Engineer: An arginine on a strand of the target, with a long stem and a charged tip, marks this site on the DUF3343 domain-containing protein from Treponema pedis. The binder is a 94-residue minibinder.

Target: MNTEVFAIFSFSSSHYAIAAEIAVKGKEEARLIPLPPEISAGCGLVLRVKEDAVKNTAELLNGAEIPYEEIYKLTVENKKRIAEKYDLL

Starting binder: GLGFNFSKLVPAKELKETEKKAAKFRKELEKAVKKKDSKGIIKILEKMLKELPKAGPYNYIDVEEEEEPSSLSFNIAPFGKTSFAIIVNIYIDN

A model of the two together, with the target as the first chain:
């Protein structure tokens, strides 16, 4: 299948991004990846999780007091990537 | 999409020596990606996990898809004052 949906958590520094992966790894399928250009022209690392893990991931990060900036939805379909801002509610 | 993901924490005190080893591993990974040698990629990542110095329990290899590796992202990023992370992502074609 050629369609997958991910959530992307952004961070203000590599420190927080790495701390986030440490806090979430083993509890959800989490990967640190480079900031997708579809989200921003900037640089950095972001945490990618499956879409259904967004709420639990946010709860884990909040419990560990790891601040994140934004959450994005990243849809991957037939090699195309579409990013949009994502609200938890 | 993403095929291979590697993460490891390395002590900052060993960064200079680690960068020398990491540069060698990066070149080996680049060659394996060009040859689309997925088994070679896994072997190189396993050597990195074993041979690079460890700063904590943050050491992972994850394989989502093995066919047609096409590009490599190799990052070294600071973590606190005492550590660096080495983060490798290998994307599959298409």

Analyst: That is target Arg31, near a helical face bearing His15, Ile18, Ala19 and Ile22. Every structure and outcome here is computed, and no measured affinity backs them.

Engineer: What does Y60F+A77P+N89D do to the starting binder?

Analyst: The modelled interface deteriorates sharply, with no reliable pose. Originally, binder Tyr60 rests against target Lys25, and binder Asn89 hydrogen-bonds to the target's Leu32 backbone. Losing a hydroxyl, putting proline in a strand or adding charge could each be responsible.

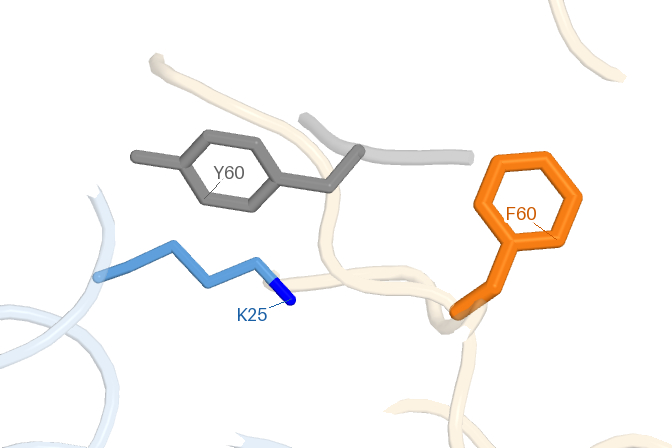
Y60F overlaid on the earlier pose near target Lys25, with the old side chain gray, the new orange and target residues blue. Throughout, dashed lines are the polar contacts of just the one model drawn; a bond that most other predictions lack is treated as absent in the text.

Engineer: And Y58F+F79L?

Analyst: It ranks far worse and cannot be placed confidently. Binder Tyr58 donates a hydrogen bond to target Glu21, which phenylalanine cannot do, while binder Phe79 covers the helical face. Either change might matter.

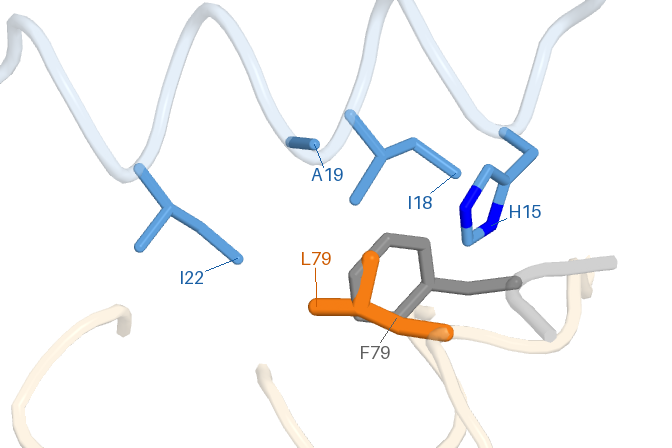
F79L beside target His15, Ile18, Ala19 and Ile22.

Engineer: What about F79L alone?

Analyst: It is predicted to be highly damaging by itself, leaving the pose uncertain. Leucine is hydrophobic too, so the helical face probably needs the breadth of a flat ring.

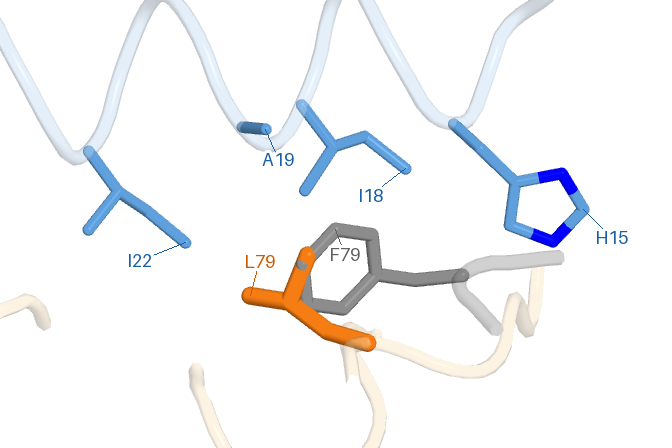
F79L with target His15, Ile18, Ala19 and Ile22.

Engineer: How does L9W+F79Y fare?

Analyst: It ranks worse, without a dependable pose. Binder Leu9 only grazes target Ile18 and Ile22, and tryptophan may crowd that edge. Tyrosine keeps the ring at 79, but the effects are not separated.

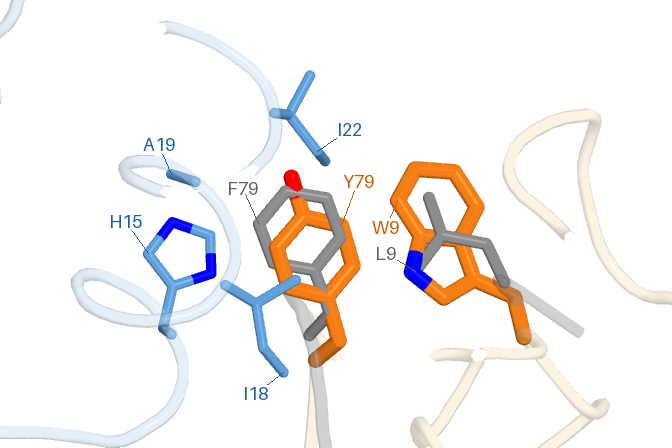
L9W+F79Y near target His15, Ile18, Ala19 and Ile22.

Engineer: And P78A+G80P+I87L?

Analyst: Predicted affinity decreases greatly, and no clear pose emerges. The binder's Pro78 and Gly80 make backbone hydrogen bonds to target Ser14 and His15, and its Ile87 meets target Leu32. Proline at 80 lacks an amide hydrogen and restricts the backbone, making it one suspect.

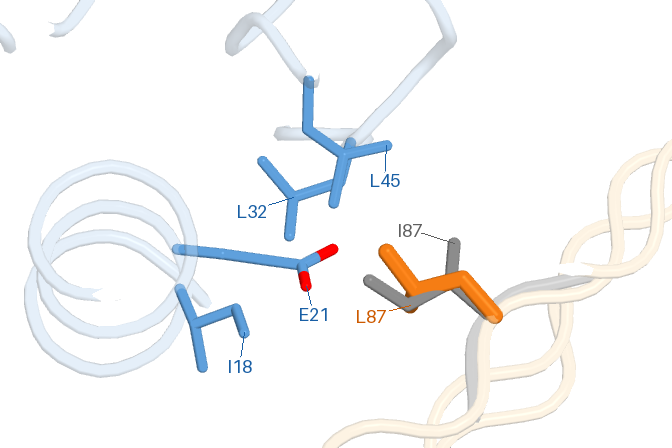
I87L overlaid on the earlier pose among target Ile18, Glu21, Leu32 and Leu45.

Engineer: What comes of G3Y+E67D?

Analyst: The modelled interface improves, and this becomes the working design. Binder Gly3 has no lasting contact, whereas Tyr3 lies against target Arg31 and hydrogen-bonds to it. Binder Tyr91 also gains a hydrogen bond there, while binder Asn5 and Asp62 lose their hold on the arginine. Position 67 makes no steady contact either way, so Tyr3 is the likelier contributor.

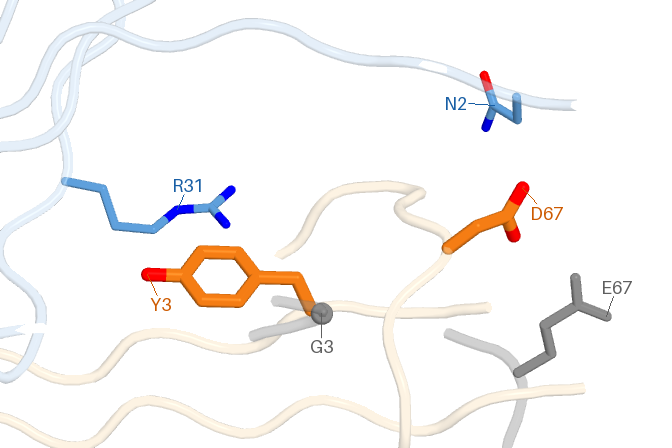
G3Y+E67D, with target Asn2 and Arg31.

Engineer: What about A85M+I87M on that design?

Analyst: The pair is computed to be very unfavorable, with no trustworthy pose. Binder Ala85 and Ile87 fit against target Ile18 and Leu32, respectively. Long, flexible methionines may overfill that space.

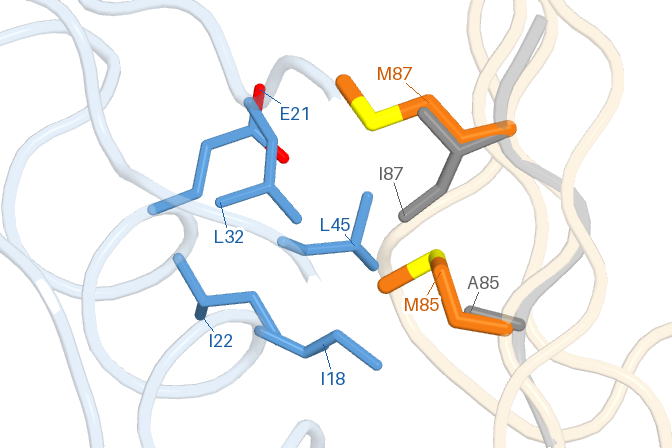
A85M+I87M overlaid on the earlier pose near target Ile18, Ile22, Leu32 and Leu45.

Engineer: And N75E+F79L?

Analyst: This variant ranks far worse, its placement unresolved. Glutamate brings charge to where binder Asn75 touches target Leu45, but F79L is already damaging alone, so little can be inferred about N75E.

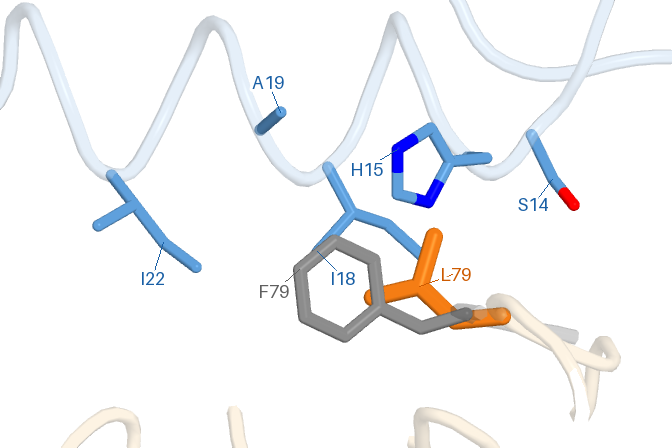
F79L overlaid on the earlier pose beside target Ser14, His15, Ile18, Ala19 and Ile22.

Engineer: How does Y3F+F79V compare?

Analyst: Predicted affinity drops steeply, and the pose is unreliable. Binder position 3 loses the hydroxyl that can bond to target Arg31, and 79 loses its ring. Valine is smaller even than leucine, so I suspect poor coverage of the helix.

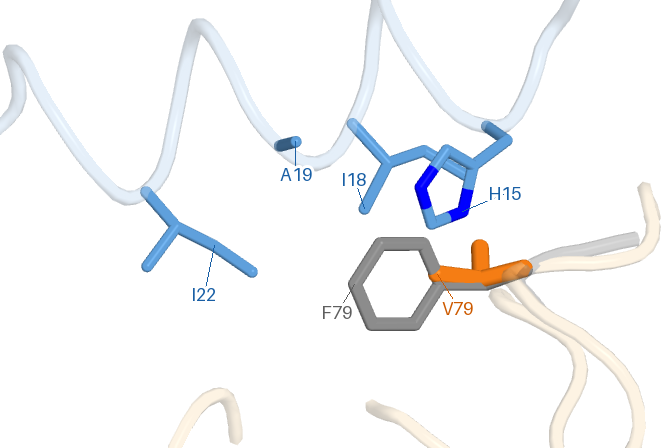
F79V overlaid on the earlier pose beside target His15, Ile18, Ala19 and Ile22.

Engineer: What does N75W+A85L give?

Analyst: A much poorer modelled interface, with no settled pose. Both substitutions add bulk, where binder Asn75 meets target Leu45 and binder Ala85 meets target Ile18. Both variants that enlarge 85 fare badly, hinting at limited room, though neither isolates it.

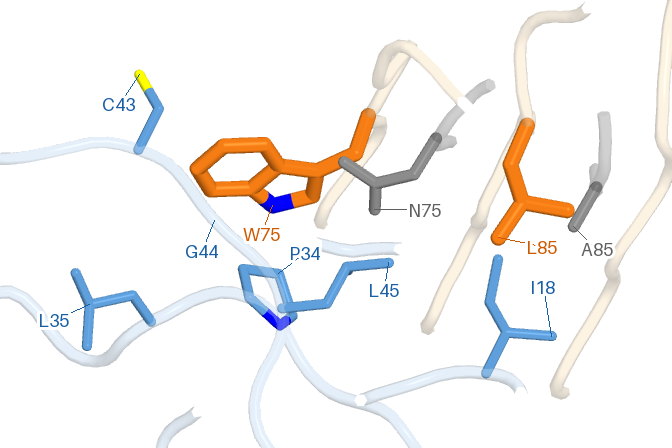
N75W+A85L near target Ile18, Pro34 and Leu45.

Engineer: And N5I+S7R+F79Y?

Analyst: The combination is predicted to be advantageous and becomes the working design. Binder Ile5 leans on target Arg31, a contact Asn5 no longer holds. Where binder Ser7 merely brushes target Glu21, Arg7 forms a salt bridge with it and hydrogen-bonds to the target's Leu32 backbone. Binder Tyr79 keeps phenylalanine's helix contacts. Elsewhere, binder Ile87 reaches target Ile18, and binder Tyr60 loses a hydrogen bond to Glu21. The credit is shared, but tyrosine evidently can fit at 79, which shifts suspicion in the earlier pair toward L9W.

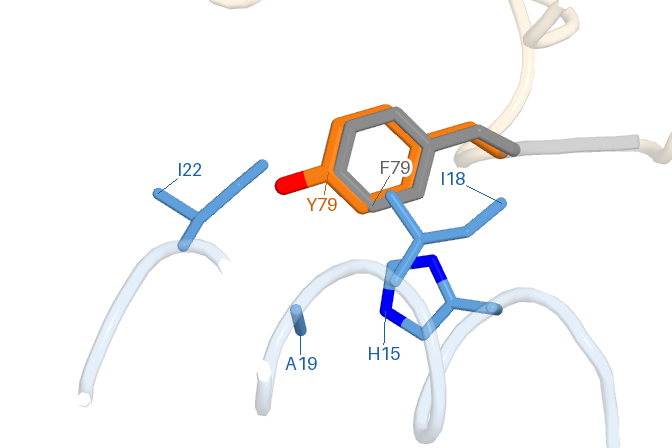
F79Y against target His15, Ile18, Ala19 and Ile22.

Engineer: What about N89Y?

Analyst: It ranks far worse. Binder Tyr89 keeps the hydrogen bond to the target's Leu32 backbone and adds packing against target Leu32, Ile33 and Pro34, while binder Ser73 loses touch with Pro34. The ring may displace its neighbor, but the contacts do not explain so large a decline.

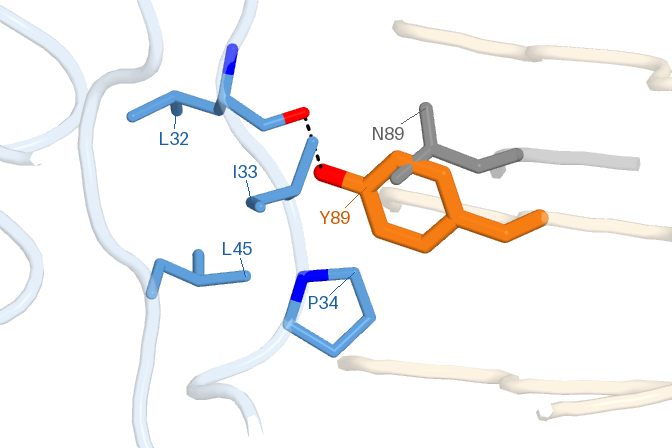
N89Y beside target Leu32, Ile33, Pro34 and Leu45.

Engineer: And E64Y+S71M?

Analyst: Predicted affinity increases, so both are carried forward. Binder Glu64 gives up a salt bridge with target Arg31, which Tyr64 only skims. Binder Met71 just reaches target Pro34, where serine has no steady contact. These contacts offer no clear reason for the gain.

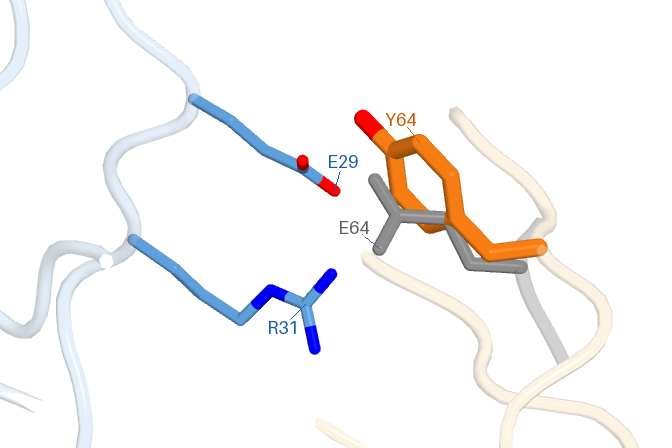
E64Y near target Glu29 and Arg31.

Engineer: How does E66D+N75F do?

Analyst: It is predicted to be tolerated, ranking about level, and is not kept. Binder Asp66 retains the salt bridge to target Arg31 and adds one to target Arg48. Binder Phe75 extends asparagine's contact with target Leu45 to Pro34. The extra contacts bring no net benefit, though 75 can apparently accommodate a ring.

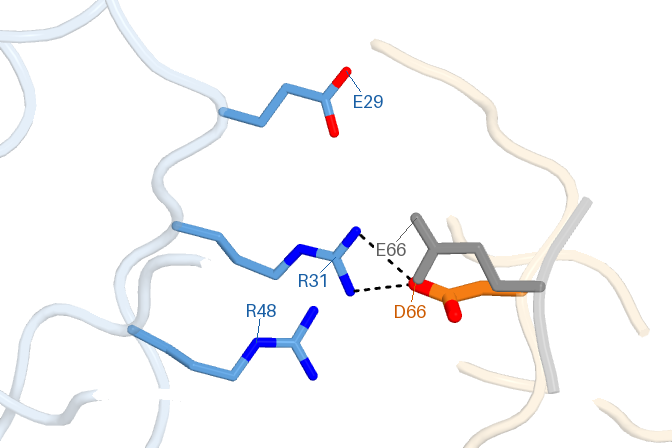
E66D with target Glu29, Arg31 and Arg48.

Engineer: And Y60E+E66R?

Analyst: The modelled interface deteriorates badly, leaving no credible pose. Binder Tyr60's ring no longer supports target Lys25, and arginine replaces the Glu66 that pairs with target Arg31. Repulsion is plausible, although Y60E could contribute.

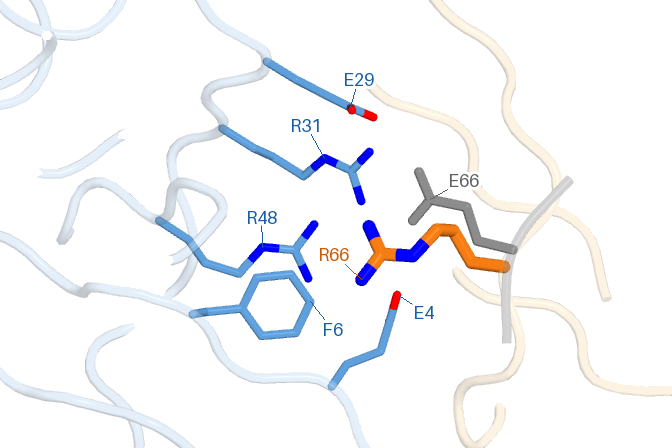
E66R overlaid on the earlier pose near target Glu29, Arg31 and Arg48.

Engineer: What does Y3A do?

Analyst: It ranks better and becomes the working design. By now binder Tyr3 rests on target Arg31 without its hydrogen bond, and alanine scarcely reaches the arginine. Perhaps the ring is redundant with Ile5 and Tyr64 present, but the contacts alone do not explain the gain.

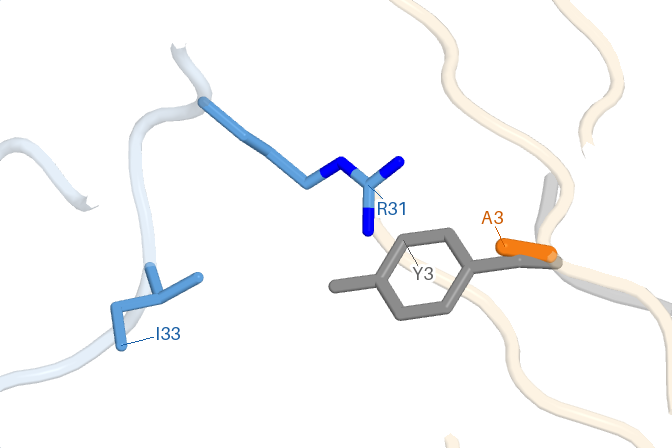
Y3A near target Arg31 and Ile33.

Engineer: And I5K?

Analyst: It is computed to be strongly unfavorable. Binder Lys5 still lies along target Arg31, as isoleucine does, but brings positive charge close to it. Binder Tyr64 gains packing and a hydrogen bond with the arginine, yet the salt bridges from binder Glu66 to Arg31 and binder Asp62 to target Lys25 disappear. Like-charge repulsion probably unsettles this network.

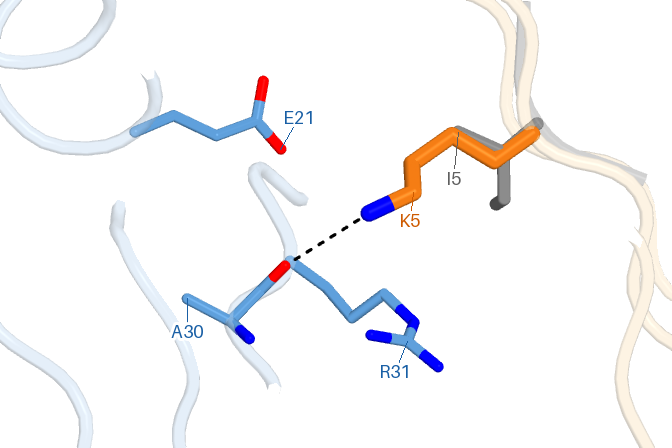
I5K near target Glu21, Ala30 and Arg31.

Engineer: Which design is best overall?

Analyst: The one carrying G3A+N5I+S7R+E64Y+E67D+S71M+F79Y, which ranks far better than the start and has a confidently predicted interface.

Final binder: GLAFIFRKLVPAKELKETEKKAAKFRKELEKAVKKKDSKGIIKILEKMLKELPKAGPYNYIDVYEEDEPSMLSFNIAPYGKTSFAIIVNIYIDN

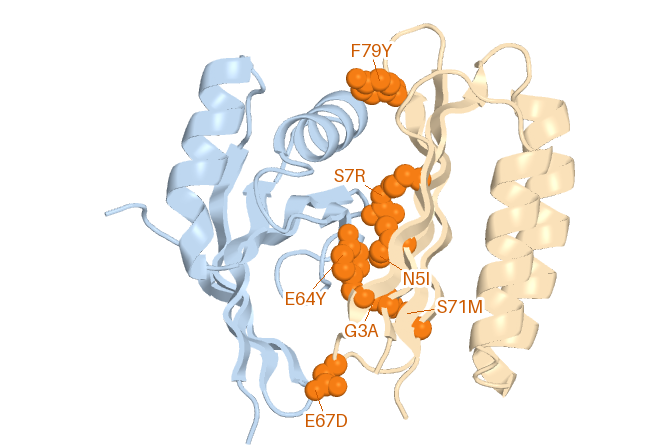
The final complex, with the target pale blue, the binder pale orange and side chains that differ from the start as orange spheres.

Engineer: So what does this target want from a binder?

Analyst: The predictions favor an aromatic ring at binder position 79, over target His15, Ile18 and Ala19, flanked by the backbone hydrogen bonds of Pro78 and Gly80. The best design also has compact Ala85 and branched Ile87 against target Ile18, Asn89 at the target's Leu32 backbone, and Tyr58 and Tyr60 against target Glu21 and Lys25, although only 89 is varied alone.

Around target Arg31, they favor a nonpolar side chain at binder position 5, a small one at 3 and an acid at 66. Opposite charges pair elsewhere too: binder Arg7 with target Glu21, Asp62 with target Lys25, Glu68 with target Arg48, and Asp93 with target Lys79. They disfavor positive charge beside Arg31, aliphatic replacements for the ring at 79, tyrosine at 89 and, less certainly, extra bulk at 85.